# Tuning a nanobody against an HTH MarR-type domain protein

The nanobody covers a surface of helices and a connecting loop on the HTH marR-type domain-containing protein. The loop offers exposed backbone and a glutamate, while the helices mix hydrophobic and polar side chains. None of these binders has been made or assayed, so all structures and binding effects are computed.

Target sequence: MVRPNFEPFIALADKAARALRDDMIASGHRAGFPELALSHSAVFSTLGPEGARAADMAARVGITRQSMGEVVRDLVRLGIVEMVEDPSDRRAKLVRYTGYGEKVAQAGFDHIIALEKELAAECGAADLETARKVLGRVREMLTPDPA

Starting nanobody: DVQLVESGGGLVQAGGSLRVSCAASGRTSFTQAMGWFRQAPGKEREFVAAIIWIGSSTYYADSVKGRFTISRDSAKNTVYLQMNSLKPEDTAVYYCAALEGWVLLSDHLQDQVDYWGQGTQVTVSS

Backbone model:
Amino acid sequence: MVRPNFEPFIALADKAARALRDDMIASGHRAGFPELALSHSAVFSTLGPEGARAADMAARVGITRQSMGEVVRDLVRLGIVEMVEDPSDRRAKLVRYTGYGEKVAQAGFDHIIALEKELAAECGAADLETARKVLGRVREMLTPDPA
Amino acid sequence: DVQLVESGGGLVQAGGSLRVSCAASGRTSFTQAMGWFRQAPGKEREFVAAIIWIGSSTYYADSVKGRFTISRDSAKNTVYLQMNSLKPEDTAVYYCAALEGWVLLSDHLQDQVDYWGQGTQVTVSS
Repeated sequence: MVRPNFEPFIALADKAARALRDDMIASGHRAGFPELALSHSAVFSTLGPEGARAADMAARVGITRQSMGEVVRDLVRLGIVEMVEDPSDRRAKLVRYTGYGEKVAQAGFDHIIALEKELAAECGAADLETARKVLGRVREMLTPDPA
Repeated sequence: DVQLVESGGGLVQAGGSLRVSCAASGRTSFTQAMGWFRQAPGKEREFVAAIIWIGSSTYYADSVKGRFTISRDSAKNTVYLQMNSLKPEDTAVYYCAALEGWVLLSDHLQDQVDYWGQGTQVTVSS
């Protein structure tokens, strides 16, 4: 009898997450944004149209302020974001999307929606929702107190 | 934290129109989407409409599509829901919702809401 070989959840989840992130970047390249890199997701996943301080985005995604600073600088160089004065505190700067950056972010949202539909068609909507619930529960069980 | 305050609810006759609004305040820097849900007595809360902050894309439940319009005021952190051709089945408490993560239009969108308002009553009489 051949025993089933299975991948532990941690390995499966890591490989699935890498595939999703790689697909997201590839879709951005196909949409006409060839400079996009995985590190840029730290900003796209947190930044709203009102802008945010880099330190606050870093805290929210769980990376160092230095790492977020490098990502922001790269996105400024690419013309995707800009630094503006915080209207509530002129000594502080906000990171804010440019008009071009909004188009890049919009393309990302459009792809996410399209991919959700494709995944539901490929896997079945009920199975996809079960997987979503399981991943959510894993996060809740294993994240004791957010800092 | 984000605080959401709804206004504009009330009593209106069938076929009439009403506009509700939701003002967001506090730490709104991470808001990615805002929207409206509603809950009729004895029923589960259900999705009505959402607007994605970036790009201003809008999404509607089938039951309200063509009758309701969600919009935002770019000068304020405020969203509006214009409700036209109202029907008695639109009677519900309407809740404003704010989302800070990726917005997924699914059966479980309400489970992804980060902040809720207190709600505003809309009553449509025959």

Numbering is sequential along each chain, with no antibody scheme. At the start, CDR1 lies along target loop L47 to A52, CDR2 meets the helix carrying target Q106 and F109, and CDR3 reaches target S45, R60 and I112.

## Candidate 1: T31M, I52V

Swapping T to M at position 31 and I to V at position 52 is predicted to leave binding about the same. Binder T31 only grazes target G48 and P49, while binder I52 rests on target F109. The candidate cannot be placed reliably, so its contacts are unknown. The start remains the running best.

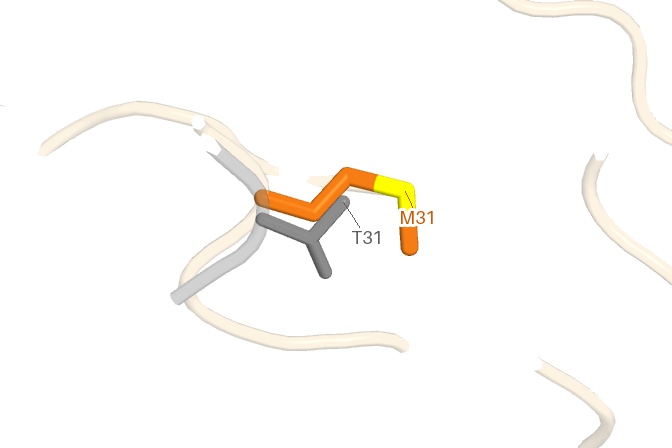
The T31M swap, old side chain gray and new orange, with no target residue (blue in other close-ups) near enough to draw. Only one of the repeated predictions is pictured each time, with dashes for its possible hydrogen bonds; the text follows the consensus of the predictions, so the two can differ.

## Candidate 2: I52L, Y59T, S106L

Changing I to L at position 52, Y to T at position 59 and S to L at position 106 is predicted to impair binding. Binder I52 and Y59 cover target F109 and I113 respectively, and binder S106 brushes target E129. Threonine may be too short to reach I113, but there is no trustworthy model to check.

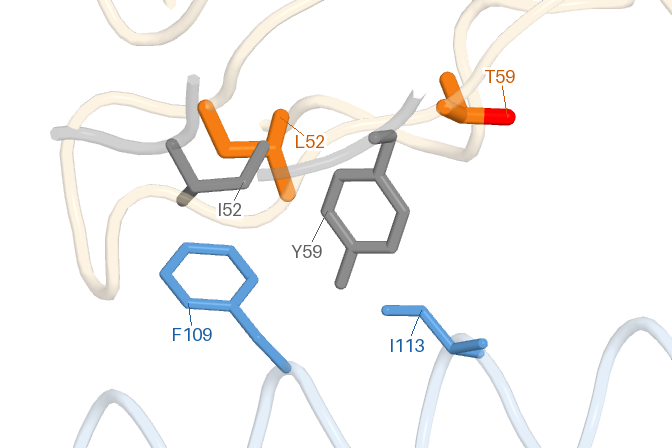
I52L and Y59T beside target F109 and I113.

## Candidate 3: T31I, I52Y

T to I at position 31, with I to Y at position 52, is predicted to improve binding and gives a new running best. Binder I31 skims target G48 and P49 just as threonine does. Position 52 shifts from target F109 to I113, suggesting that the longer aromatic side chain reaches farther along this hydrophobic face. Neither swap is tested alone.

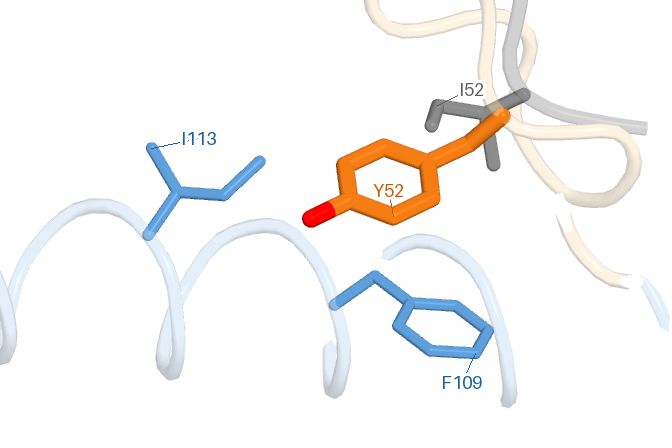
I52Y with target F109 and I113.

## Candidate 4: W53F, W102Y, L104S

This candidate swaps W to F at position 53, W to Y at position 102 and L to S at position 104. It is predicted to improve binding, and all three swaps carry forward.

Binder F53 keeps the contact with target P49. Binder Y102 holds target S45 and I112 but releases F109, and binder S104 keeps target E116 but leaves I112. Meanwhile, binder Y59 and L105 settle onto target F109. Smaller side chains may let these neighbors close in.

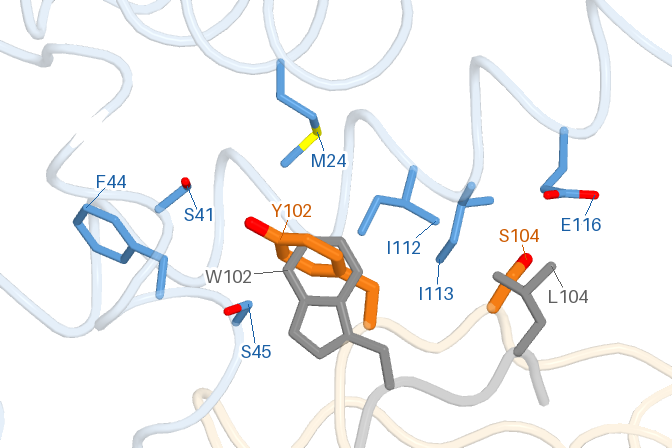
W102Y and L104S among target residues including S45, I112 and E116.

## Candidate 5: Y52L, G55N, Y102M

Together, Y to L at position 52, G to N at position 55 and Y to M at position 102 are predicted to impair binding severely. Binder Y52 sits on target F109 in the running best, whereas leucine finds no stable partner. Binder N55 leans on target Q106, and binder M102 retains target S45 and I112.

Binder S57 also loses its hydrogen bond to target Q106, and binder Y59 and L105 leave target F109, although I54 gains it. The damage seems to spread along the helix.

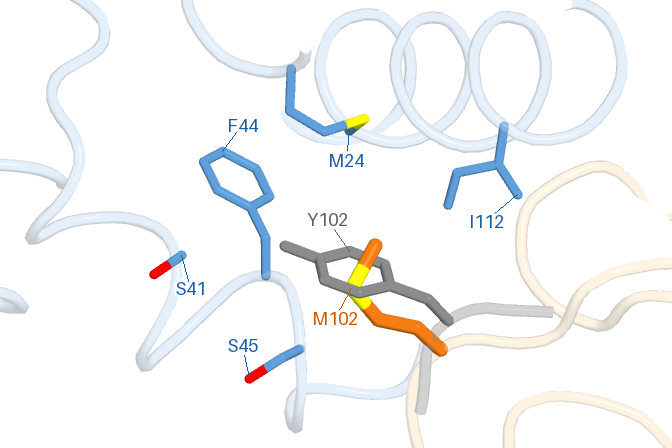
Y102M with target M24, S41, F44, S45 and I112.

## Candidate 6: T28I, Y52E

Pairing T to I at position 28 with Y to E at position 52 is predicted to impair binding greatly. No dependable pose emerges, so the explanation rests on chemistry. Isoleucine cannot make binder T28's side-chain hydrogen bond to target E50, and glutamate would put a charge against hydrophobic target F109.

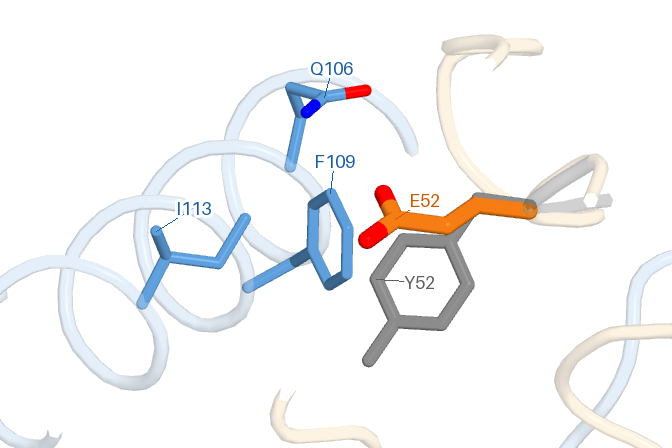
Y52E laid onto the earlier design's pose, with target Q106, F109 and I113.

## Candidate 7: Q32N, Y102L

Q to N at position 32 plus Y to L at position 102 is predicted to impair binding. Binder Q32 hydrogen-bonds to the backbone of target L47, while asparagine, one carbon shorter, only brushes the loop. Binder L102 keeps target I112 but loses S45. Both replacements appear to lack reach.

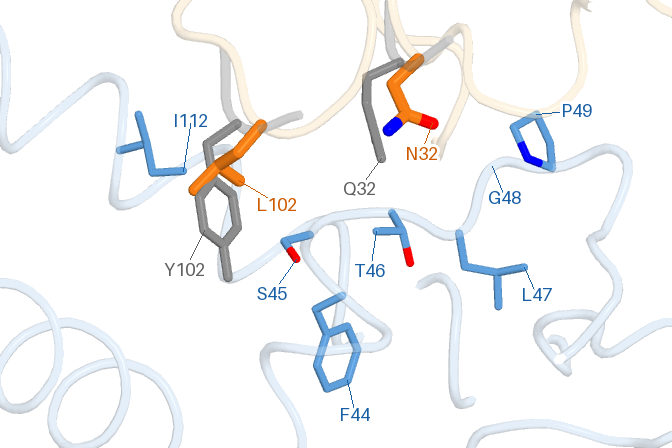
Y102L and Q32N with target F44 through P49 and I112.

## Candidate 8: F53S, S57D

Here the swaps are F to S at position 53 and S to D at position 57, and they are predicted to impair binding sharply. The new contacts are uncertain. Serine probably gives up the ring's packing on target P49, while aspartate may disturb the hydrogen bond to target Q106 and repel nearby target D110.

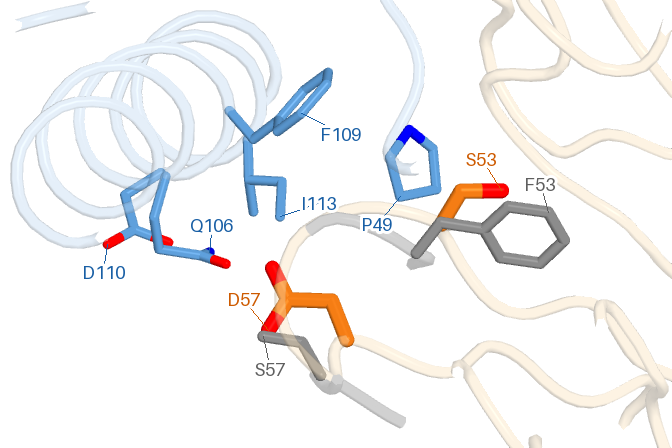
S57D and F53S with target P49, Q106, F109, D110 and I113.

## Candidate 9: S57F, L105S

Swapping S to F at position 57 and L to S at position 105 is predicted to impair binding substantially. The first removes a hydrogen-bonding hydroxyl beside target Q106, and the second removes hydrophobic cover from target F109. Either could matter, and the complex is too uncertain to separate them.

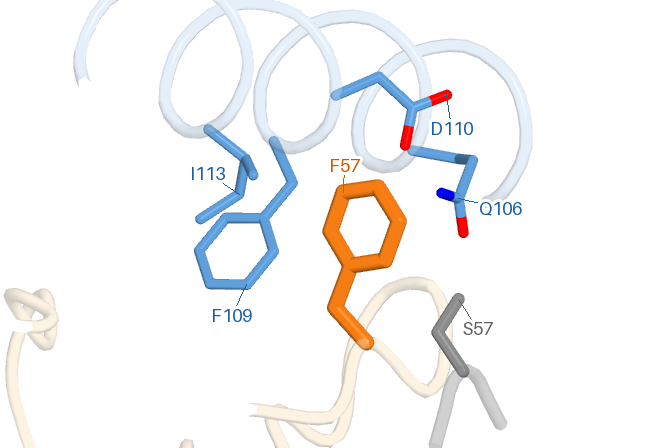
S57F near target Q106, F109, D110 and I113.

## Candidate 10: F30Y, Y102F

F to Y at position 30, combined with Y to F at position 102, is predicted to impair binding strongly. Binder F30 nestles among target T46, A52, D56, M57 and R60, where an extra hydroxyl may not fit. Binder Y102 loses its hydroxyl at a site lined by target S45 and I112. Without a reliable pose, the cause stays open.

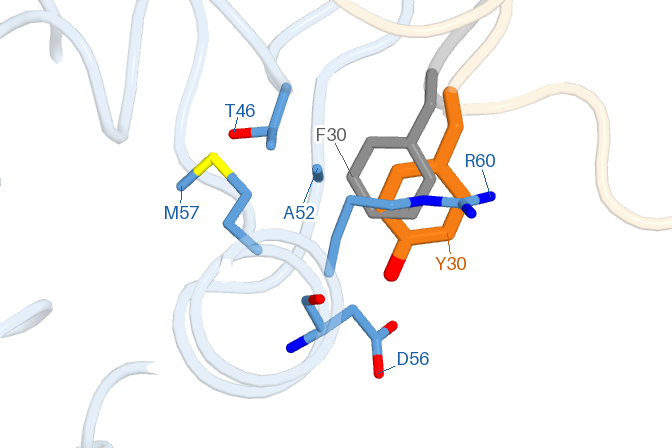
F30Y among target T46, A52, D56, M57 and R60.

## Candidate 11: L99I, D111G

Changing L to I at position 99 and D to G at position 111 is predicted to improve binding, making this the running best. Position 99 has no lasting target contact in either form. Binder D111 lies near target E129, so glycine plausibly relieves repulsion between negative charges, though its effect is not isolated.

CDR2 adjusts too. Binder S56 gains a backbone hydrogen bond to target Q106 and binder S57 meets target F109, while binder Y59 leaves target F109 and I113.

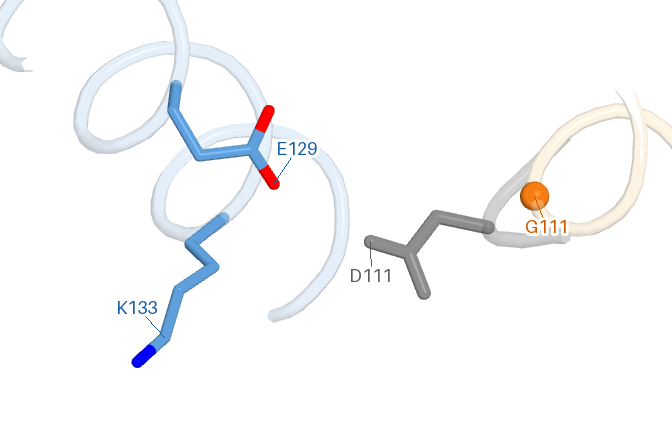
D111G with target E129 and K133.

## Candidate 12: G55H, S57M

G to H at position 55 and S to M at position 57 are predicted to impair binding heavily. Binder G55 grazes target Q106, while binder S57 hydrogen-bonds to it and touches target F109. Bulkier residues may crowd this turn, and methionine lacks the hydroxyl, but the candidate's placement is unresolved.

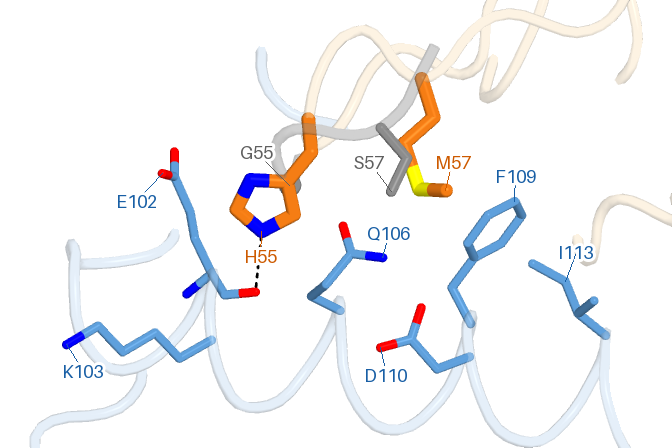
S57M and G55H beside target residues including E102, Q106 and F109.

## Candidate 13: Y52T, I54L, E100D

The combination of Y to T at position 52, I to L at position 54 and E to D at position 100 is predicted to impair binding severely. In the running best, binder Y52 now hydrogen-bonds to the backbone of target A105 and lies against Q106 and F109. Binder I54 fits among target G48, Y97, E102 and A105, and binder E100 forms a salt bridge with target R60. Shortening or reshaping these side chains could loosen each site, though no credible pose shows which.

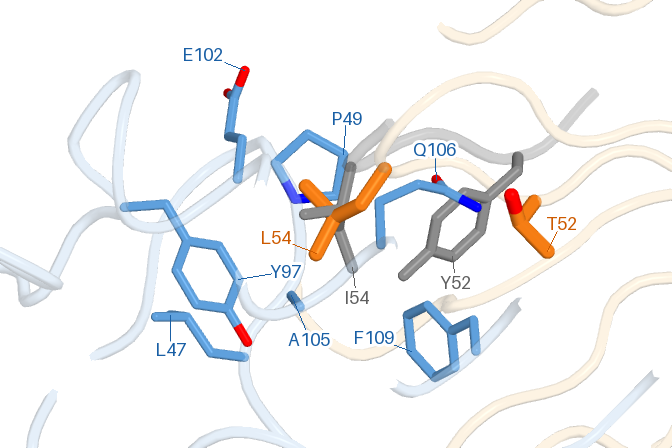
I54L and Y52T with target residues including Y97, A105, Q106 and F109.

## Candidate 14: R27Y, I54T, G55S

Swapping R to Y at position 27, I to T at position 54 and G to S at position 55 is predicted to impair binding greatly. Replacing binder R27 removes a positive charge near target R60. Any benefit may be outweighed by a polar threonine in binder I54's niche or by losing glycine's flexibility beside target Q106. The new contacts cannot be assigned.

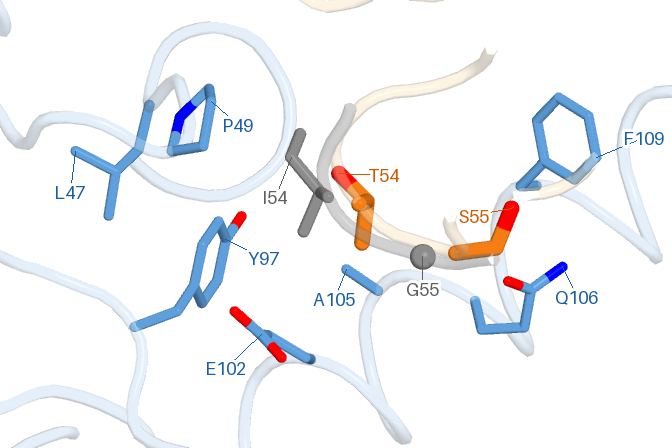
I54T and G55S laid onto the earlier design's pose, with target residues including Y97, E102, A105 and Q106.

## Candidate 15: F30Y, I31L

With F to Y at position 30 and I to L at position 31, the change is predicted to impair binding by a wide margin. Binder Y30 keeps target T46 and R60 and gains A52, but loses D56 and M57. Position 31 still only skims the loop, and binder S56 loses its bond to target Q106. Both candidates carrying Y30 fare badly, which casts suspicion on the hydroxyl without isolating it.

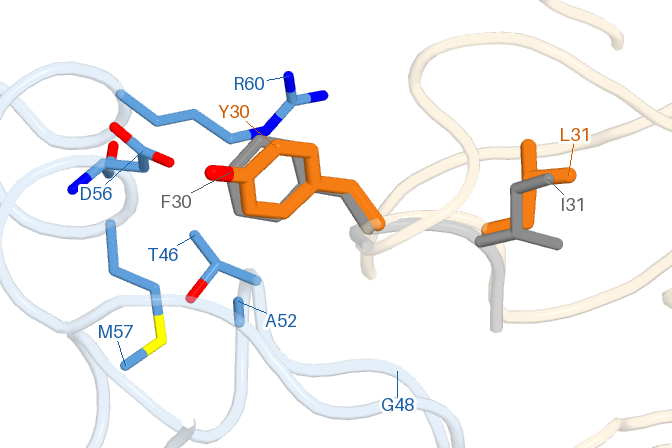
F30Y and I31L with target T46, G48, A52, D56, M57 and R60.

## Candidate 16: S29F, Y102F

S to F at position 29 alongside Y to F at position 102 is predicted to impair binding sharply. Binder F29 keeps the backbone bond to target G48 and the contact with A52, but loses serine's bonds to E50 and G51. Binder F102 retains target I112 while trading M24, F44 and S45 for F109.

Binder Y52 and S56 also lose their hydrogen bonds to target A105 and Q106 respectively. New hydrophobic contacts from binder Y52 and I54 apparently do not compensate.

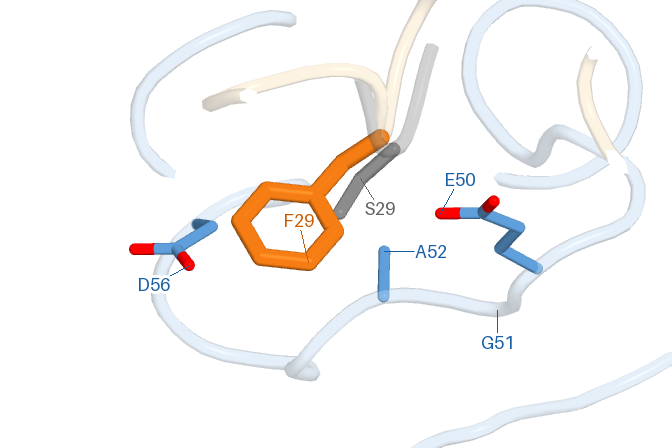
S29F with target E50, G51, A52 and D56.

## The resulting design

Candidate 11 is the overall best. It carries T31I, I52Y, W53F, L99I, W102Y, L104S and D111G, a set predicted to improve binding greatly over the start, with a confidently modelled interface.

Final sequence: DVQLVESGGGLVQAGGSLRVSCAASGRTSFIQAMGWFRQAPGKEREFVAAIYFIGSSTYYADSVKGRFTISRDSAKNTVYLQMNSLKPEDTAVYYCAAIEGYVSLSDHLQGQVDYWGQGTQVTVSS

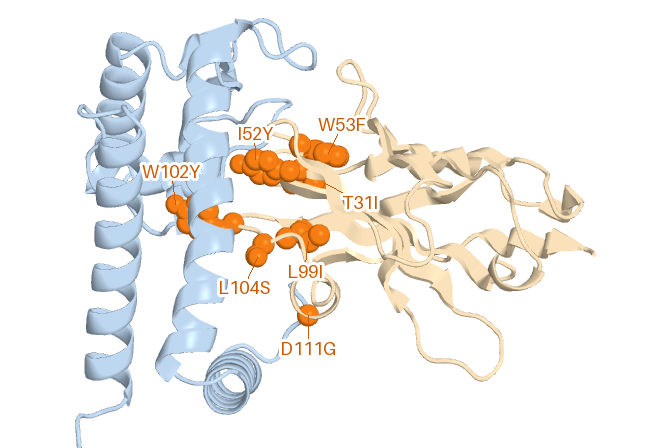
The final complex, target pale blue and binder pale orange, with side chains that differ from the start as orange spheres.

## What this target wants

At the target loop, the predictions favor hydrogen-bonding side chains: binder T28 and N77 for target E50, and small S29 and long Q32 for the target backbone. Nearby, they favor phenylalanine at binder position 30 against target T46, D56, M57 and R60, and glutamate at 100 for the salt bridge.

In CDR2, they favor tyrosine at 52 against target A105, Q106 and F109, a ring at 53 on target P49, isoleucine at 54 beside target Y97, and small G55 and S57 near target Q106. In CDR3, they favor Y102 spanning target M24, F44, S45 and I112, with hydrophobic V103 and L105 on target F109.

The predictions argue against bulk at binder positions 29, 55 and 57, tyrosine at 30, and negative charge facing target F109, D110 or E129. They also discourage trading hydrogen bonds for hydrophobic contact. Because every candidate combines swaps, each single-position preference remains an inference.